# Nanobody mutations against a cyanobacterial tyrosine phosphatase domain protein

The target is a tyrosine specific protein phosphatases domain-containing protein from Cyanobacteriota.

Target sequence: MLDLIICGVPEVNDYIDNVDGIISIMNPAWRIYAPQSIDQKKEENRHNVLELEFDDVWAENVELGQELISKDILYEVLDFADNFRDKYGEDGTLLIHCHEGISRSSAIALTILTYLTDDVSEAIEIVNDVRPQAMPNIEVIRVADDILKLEGEFIHQVVNFFYF

Starting nanobody: QVQLAESGGGLVQAGGSLRLSCAASGRTISSMNVGWFRQAPGKERDFVAGILKQGNAKYYADSVKGRFTITRDNYKNTLYLQMDSLKPEDTAVYYCKGSWYDSLSGLKVSVWGQGTLVTVSS

In silico complex, binder last:
């Protein structure tokens, strides 16, 4: 089983020496505030690090200068997940972080796990086990539901479990 | 301390309408994910409708879509459930729930109301 770590910026350095891959999520133009240890991992093997920039917003509240999650960003995530699985199999450790490790990182984790396992309820169980305070960004889940052709099932289960 | 208080339950004939209210205190209703659940005798508590803080999106159980409408009034700090075209199978105790991430404690927090009975007679 893929080993998963979900955390915020302050916690990255607690784990980074023991992970095989990293997905680093920051607000646009805030990359300089990401932990410098991620840069060292990129220099070792940049294919093990995916850097994403989007704001923790949704379609109804996005303001000028903020960026929503997009299908293009999620396609990068799925491609990274495929390559990570091909390289490390079920023995790999993947760290996914955002600012607090609550909303964006948990939603990306759910997307990857649902994609790799084809099982929404298993993905929910895993994320809840490793990050019980998760409250996944629903805009990410909505876009992922569409890409994965889940016809609202991903949204329904995630909202019901984490929010209601 | 955050509290939720439901009201508006009662007895109504099939095809009728009823409006439930959930008054919140101790926290603004716009800062919570809020929803309605119901529990029929001998059944588990089931989701009815909800409004997410994120996105203000509304979600409905399939059994109530088109018949029930969830709204909130930030001025009155109150969540509503308008129930139209009521059926005997809508008979249940209806509960209001609020949840949020408390950044000070680092915990996900939730609170339930005490419930209000809705009986739909045929």
């Amino acid at each position: 089983m893929l080993d998963l770590i979900i955390c915020g910026v302050p916690e990255v350095n607690d784990y980074i020496d023991n992970v095989d891959g990293i997905i680093s999520i920051m607000n646009p133009a805030w990359r300089i505030y990401a932990p410098q240890s991620i840069d060292q991992k990129k220099e070792e093997n940049r294919h093990n690090v995916l850097e994403l920039e989007f704001d923790d917003v949704w379609a109804e509240n996005v303001e000028l200068g903020q960026e929503l999650i997009s299908k293009d960003i999620l396609y990068e995530v799925l491609d990274f997940a495929d390559n990570f699985r091909d390289k490390y199999g079920e023995d790999g450790t993947l760290l996914i972080h955002c600012h607090e490790g609550i909303s964006r990182s948990s939603a990306i984790a759910l997307t990857i796990l649902t994609y790799l396992t084809d099982d929404v309820s298993e993905a929910i169980e895993i994320v809840n086990d490793v990050r019980p305070q998760a409250m996944p960004n629903i805009e990410v889940i909505r876009v992922a539901d569409d890409i994965l052709k889940l016809e609202g099932e991903f949204i329904h289960q995630v909202v019901n479990f984490f929010y209601f | 301390q955050v509290q939720l208080a439901e009201s508006g339950g009662g007895l109504v004939q099939a095809g009728g309408s009823l409006r439930l209210s959930c008054a919140a205190s101790g926290r603004t209703i716009s800062s919570m994910n809020v929803g309605w659940f119901r529990q029929a005798p001998g059944k588990e508590r089931d989701f009815v409708a909800g409004i997410l803080k994120q996105g203000n999106a509304k979600y409905y159980a399939d059994s109530v879509k088109g018949r029930f409408t969830i709204t909130r009034d930030n001025y009155k700090n109150t969540l509503y459930l308008q129930m139209d075209s009521l059926k005997p199978e809508d008979t249940a105790v209806y509960y209001c729930k609020g949840s949020w991430y408390d950044s000070l404690s680092g915990l996900k927090v939730s609170v339930w109301g005490q419930g209000t009975l809705v009986t739909v007679s045929s």

The structures and binding effects described here were all computed; none was measured.

## V34W/G50L/Q54T

Numbering runs sequentially along each chain. In the nanobody, V34 (CDR1) and G50 (CDR2) only graze target F164. Q54 (CDR2) does more: it lies against target W58 and hydrogen-bonds to Y163 and to the backbone of I138. This mutant swaps in two bulkier hydrophobic residues and a shorter polar one.

The triple mutant is predicted to diminish binding, so the starting design remains the current lead. The model finds no reliable pose, leaving no new contacts to read. Threonine's shorter side chain may not replace glutamine's contacts, but the three mutations cannot be separated.

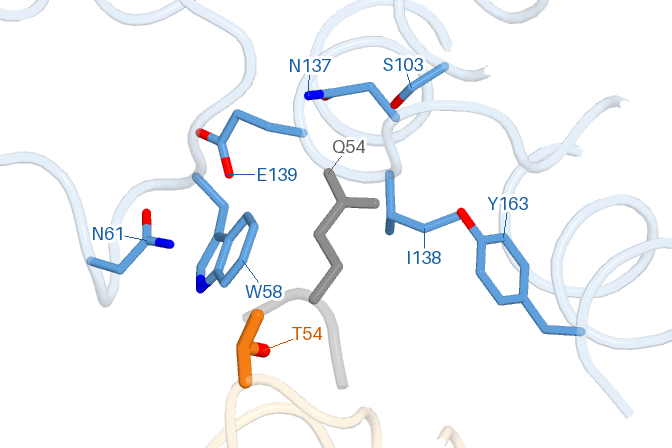
Close-up of Q54T laid onto the earlier design's pose, with the old side chain gray, the new one orange and target residues including W58, I138 and Y163 blue. Throughout, dashed lines are the polar contacts of just the one model drawn; only those that persist from model to model count as bonds in the text.

## A57S/Y101P

A57, in CDR2, has no steady contact with the target. Y101, in CDR3, packs against target I102 and Q133. The mutations put a small polar residue at 57 and a proline at 101.

Together they are predicted to boost binding by a large margin, and the double mutant becomes the current lead. S57 now hydrogen-bonds to target E60 and R142, while P101 has no steady contact. The binder also shifts: N33 reaches F164, L107 reaches P132 and K108 bonds to the backbone of F161, while L52 loses I138 and S99 loses its bond to the backbone of Y163. Serine's polarity plausibly suits the charged pair it meets, but the shift prevents assigning the gain to either mutation.

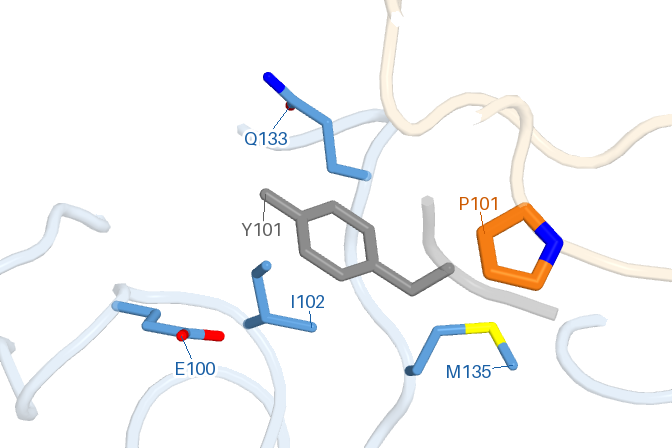
Close-up of Y101P, with target residues E100, I102, Q133 and M135.

## G50F/I51Q/S99W

G50 and I51 (CDR2) brush target F164, and S99 (CDR3) lightly touches Y163 and F164. Here two aromatic residues and a glutamine replace them.

This mutant is expected to hurt binding severely, and the current lead stands. No dependable pose emerges. Crowding is a reasonable suspicion, since phenylalanine and tryptophan are far larger than glycine and serine, but the contacts cannot confirm it.

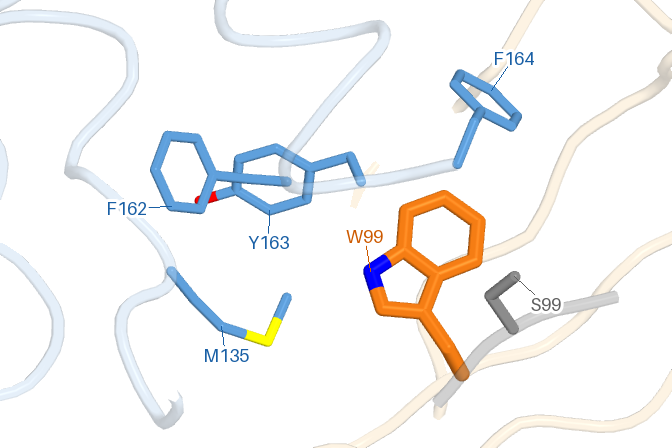
Close-up of S99W, with target residues M135, F162, Y163 and F164.

## L52A/Y59M

These two CDR2 residues both face the target's hydrophobic surface. L52 packs on Y163 and F164; Y59 packs on I155, V159 and F164. The mutant trims the leucine to alanine and replaces the tyrosine with a flexible, nonaromatic methionine.

The pair is computed to be strongly unfavorable, and neither mutation is kept. The interface is no longer modelled with confidence. Alanine offers much less hydrophobic surface than leucine, which may contribute, though Y59M could matter as much.

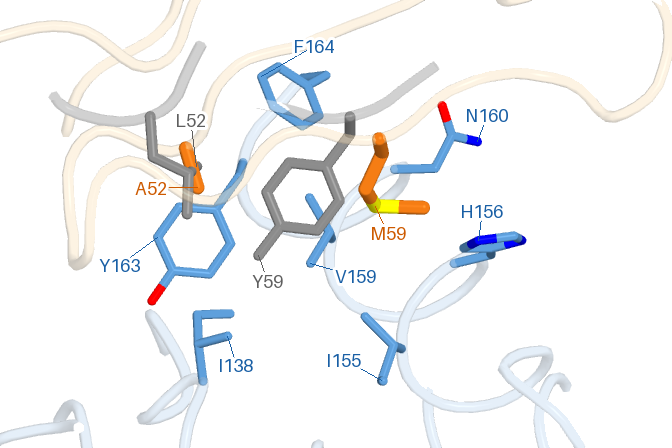
Close-up of L52A and Y59M, with target residues including I138, I155, V159, Y163 and F164.

## Q54R/G55A/S99A

In the current lead, Q54 packs on target W58, G55 makes only slight contact with W58 and E60, and S99 lightly touches Y163 and F164. The mutations introduce a positive charge at 54 and alanines at 55 and 99.

The triple mutant is predicted to boost binding clearly and becomes the current lead. R54 keeps W58 and adds a salt bridge to D56 and a hydrogen bond to that residue's backbone. A55 packs on W58 and N61, and A99 on F164. Nearby, L52 and S57 gain W58, while Y59 gains I138 but loses F164. Opposite charges at R54 and D56 offer a likely reason, though the three mutations share the credit.

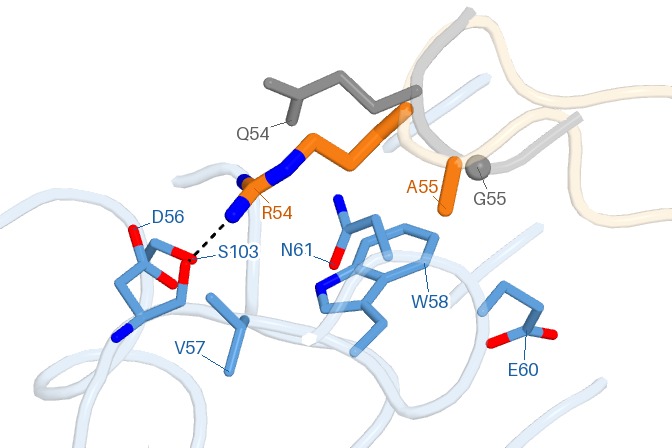
Close-up of Q54R and G55A, with target residues including D56, W58, E60 and N61.

## A99D/G106R

A99 packs on target F164, and G106, also in CDR3, sits lightly against Q133. This mutant places a negative charge at 99 and a large positive residue at 106.

It is expected to hurt binding badly, so A99 and G106 stay. The model does not settle on a trustworthy pose. A charged aspartate is poorly matched to aromatic F164, which may explain part of the loss; arginine's size may explain some too.

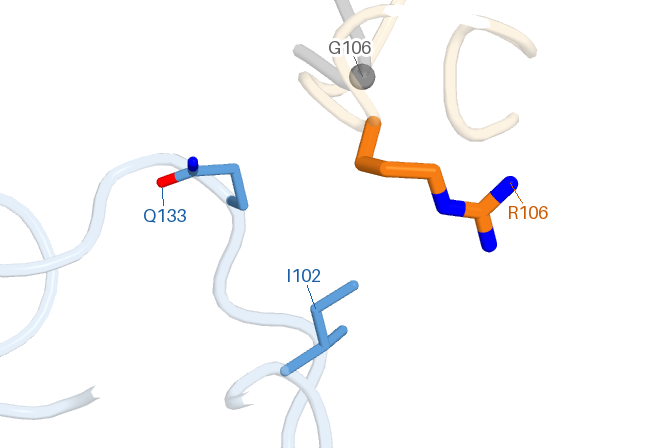
Close-up of G106R, with target residues I102 and Q133.

## V34I/G50W

V34 and G50 again make only light contact with target F164. One mutation is a modest hydrophobic enlargement; the other replaces glycine with tryptophan.

The double mutant is computed to be far less favorable than the current lead, which is retained. This time the pose is readable: W50 packs on V159 and F164, while I34 touches F164 no more than valine did. Y59 gains R142 but loses V159, F47 loses F164 and L107 loses P132. The bulky W50 probably gains its contacts at its neighbors' expense.

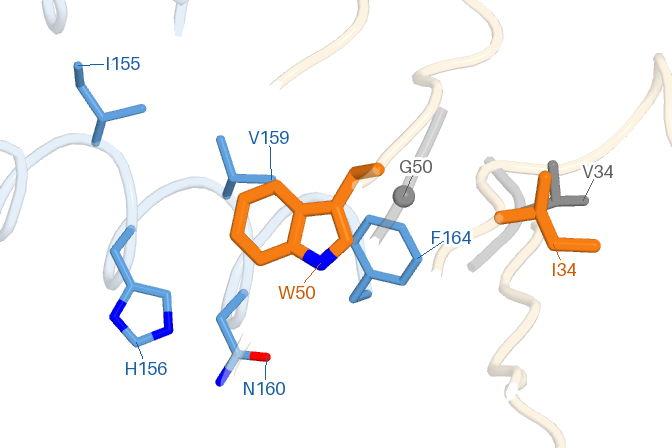
Close-up of V34I and G50W, with target residues including I155, V159 and F164.

## S57N/L107K

S57 packs on target W58 and hydrogen-bonds to E60. L107, in CDR3, packs on P132 and Q133. The mutations lengthen the polar side chain at 57 and put a charge at 107.

Binding is predicted to diminish sharply, and both original residues remain. N57 still packs on W58 and also on E60, but the hydrogen bond to E60 is gone. K107 has no steady contact. Replacing a hydrophobic residue with a charged one beside proline is a plausible cost, although S57N may contribute.

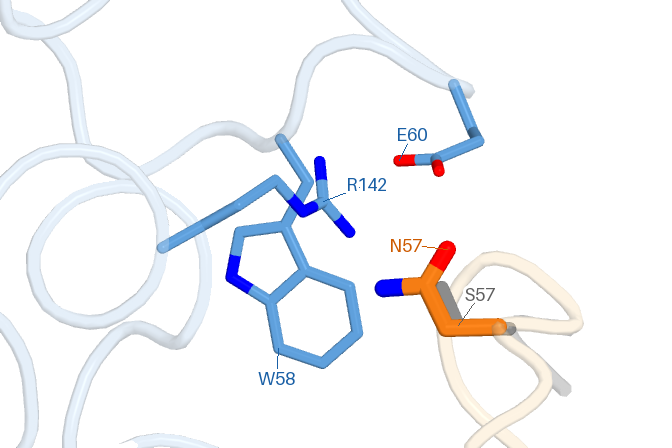
Close-up of S57N, with target residues W58, E60 and R142.

## L52Y/A55I

L52 now packs on target W58, V159, Y163 and F164, and A55 on W58 and N61. Both mutations add size, one of them with an aromatic ring.

The pair is expected to hurt binding greatly, leaving the current lead in place. Y52 keeps V159 and F164 but loses W58 and Y163. I55 keeps W58 and trades N61 for E60. Around them, N33 loses Y163, S57 loses W58, and R54 loses its hydrogen bond to the backbone of D56. The added bulk seems to disturb a close-packed region, but which mutation does so is unclear.

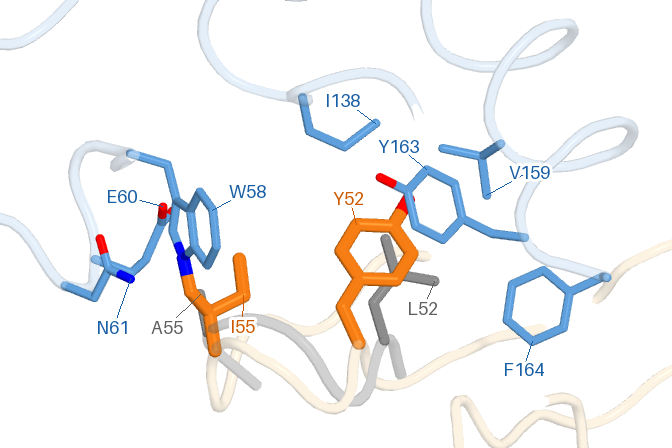
Close-up of L52Y and A55I, with target residues including W58, N61, V159, Y163 and F164.

## S31E/K108L

S31, in CDR1, has no steady target contact. K108, in CDR3, packs on F164 and hydrogen-bonds to the backbones of F161 and F164. The mutations add a negative charge at 31 and exchange lysine for a hydrophobic leucine at 108.

This mutant is computed to be plainly favorable and becomes the current lead. E31 still has no steady contact. L108 gives up the hydrogen bonds but packs on both Y163 and F164, and P101 gains M135. Leucine's hydrophobic character suits those aromatic neighbors, a likely though not isolated source of the gain.

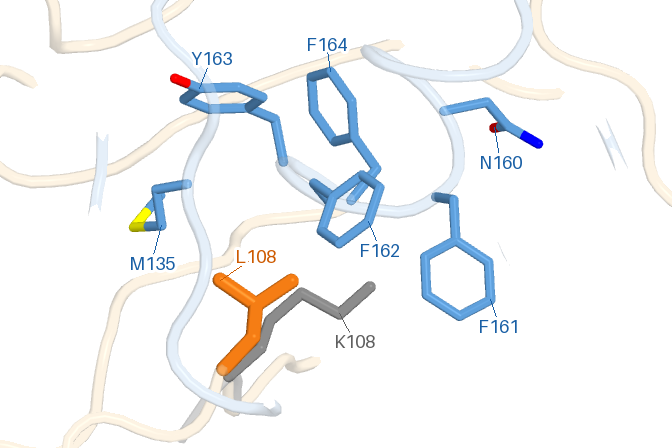
Close-up of K108L, with target residues including M135, F161, Y163 and F164.

## V34Y/G35M

V34 and its CDR1 neighbor G35 both lightly touch target F164. Tyrosine and methionine, each much larger, take their places.

The change is predicted to diminish binding by a wide margin, and the current lead is unchanged. With no reliable pose, the contacts offer no explanation. Excess bulk is a possible cause.

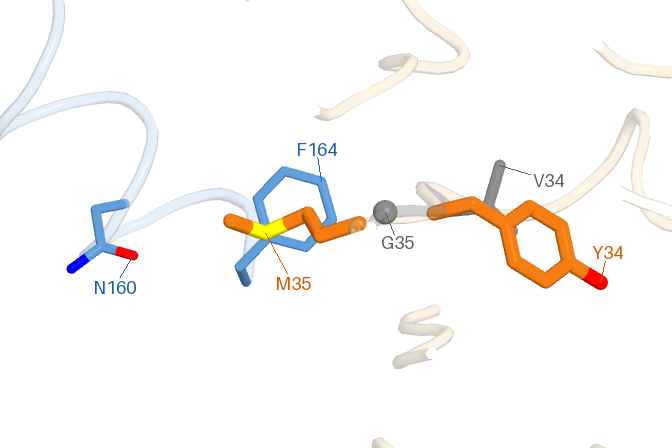
Close-up of V34Y and G35M laid onto the earlier design's pose, with target residues N160 and F164.

## Y59L/L107F

Y59 packs on target I138, I155 and V159 and hydrogen-bonds to R142. L107 packs on P132 and Q133. The mutations remove the tyrosine's ring and hydroxyl at 59 and add a ring at 107.

Together they are expected to hurt binding heavily, so neither is carried forward. L59 retains only I138, and F107 has no steady contact. F47 trades F164 for V159, S57 loses its bond to E60 and P101 loses M135. Leucine cannot make the side-chain hydrogen bond that tyrosine makes to R142, one likely cost among several.

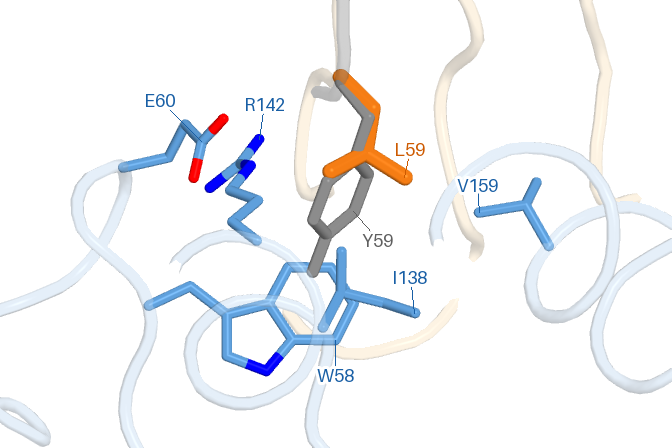
Close-up of Y59L, with the old binder laid onto the new pose and target residues W58, E60, I138, R142 and V159.

## N33I/S105G

N33 packs on target Y163 and F164 and hydrogen-bonds to the backbone of Y163. S105, in CDR3, only brushes Q133. The mutant has a hydrophobic isoleucine at 33 and a glycine at 105.

It is computed to be very unfavorable, and N33 and S105 are retained. The predicted pose is not dependable. Isoleucine's side chain cannot supply asparagine's hydrogen bond, a reasonable partial explanation, but S105G is not ruled out.

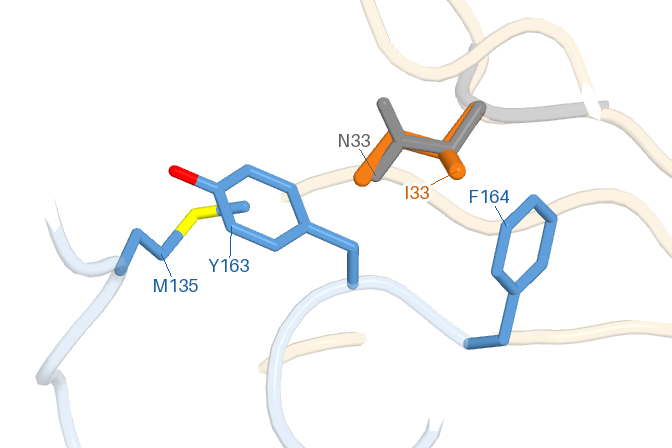
Close-up of N33I laid onto the earlier design's pose, with target residues M135, Y163 and F164.

## L52Y/A99F

L52 packs on target W58, Y163 and F164; A99 lightly touches the latter two. Tyrosine returns at 52, now paired with phenylalanine at 99.

Binding is again predicted to fall far below that of the current lead, which stands. No confident arrangement remains to compare. Two larger aromatic side chains may overcrowd the area around Y163 and F164.

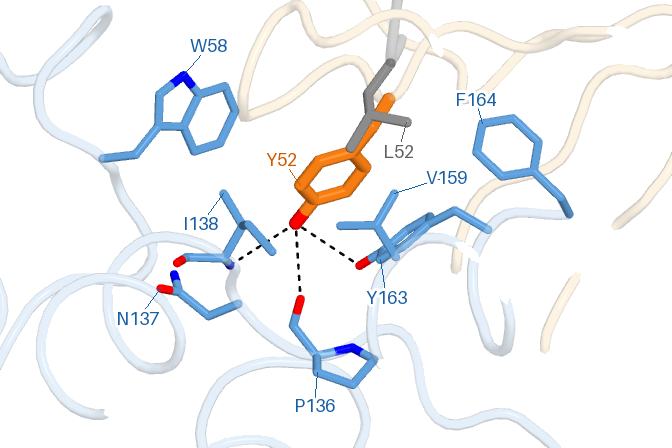
Close-up of L52Y, with target residues including W58, I138, V159, Y163 and F164.

## G35I/G50S

Both glycines lie lightly against target F164. The mutations place a branched hydrophobic residue at 35 and a small polar one at 50.

The pair is expected to hurt binding markedly, and both glycines stay. The modelled pose is unreliable, so the contacts do not show why. Isoleucine's bulk is a candidate, but the effect of G50S alone remains unknown.

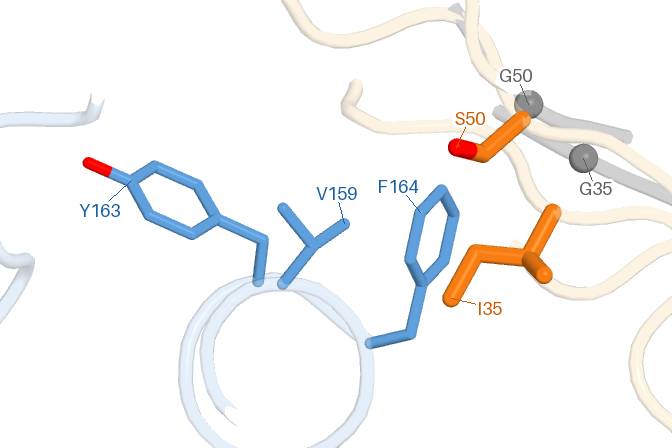
Close-up of G35I and G50S laid onto the earlier design's pose, with target residues V159, Y163 and F164.

## The best design

The best design overall is the S31E/K108L mutant, which also carries Q54R, G55A, A57S, S99A and Y101P. Its predicted binding is far better than the starting design's.

Best nanobody: QVQLAESGGGLVQAGGSLRLSCAASGRTISEMNVGWFRQAPGKERDFVAGILKRANSKYYADSVKGRFTITRDNYKNTLYLQMDSLKPEDTAVYYCKGAWPDSLSGLLVSVWGQGTLVTVSS

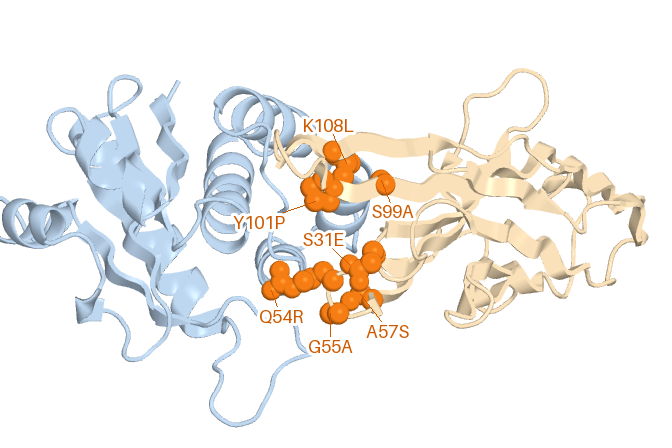
The whole complex, with the target pale blue, the binder pale orange and the side chains that differ from the start shown as orange spheres.

## What this target wants from a binder

The predictions favor hydrophobic contact with the target's C-terminal aromatics, Y163 and F164. Binder L52 and L108 pack on both, with framework F37 and F47 supporting them at F164. Leucine looks well sized at 52: alanine and tyrosine both accompany large losses, though always beside another mutation. N33 adds a polar contact worth keeping, the hydrogen bond to the backbone of Y163.

Around target D56, W58 and E60, the favored pattern is a positive, long side chain at 54 and small ones at 55 and 57, with serine at 57 bonding to E60. At 59, tyrosine combines hydrophobic packing with a hydrogen bond to R142; methionine and leucine both appear in much weaker mutants. At 107, leucine suits P132 and Q133 better than lysine or phenylalanine appears to, again judging from paired mutations.

Positions 34, 35 and 50 are best left as valine, glycine and glycine, since every mutant that changes them is predicted to be worse. Alanine is the favored choice at 99, where aspartate, phenylalanine and tryptophan all accompany large losses. Above all, avoid adding bulk where the binder already sits close to F164, or charge where it meets a hydrophobic surface. These remain cautious lessons, because every mutation was tried in combination.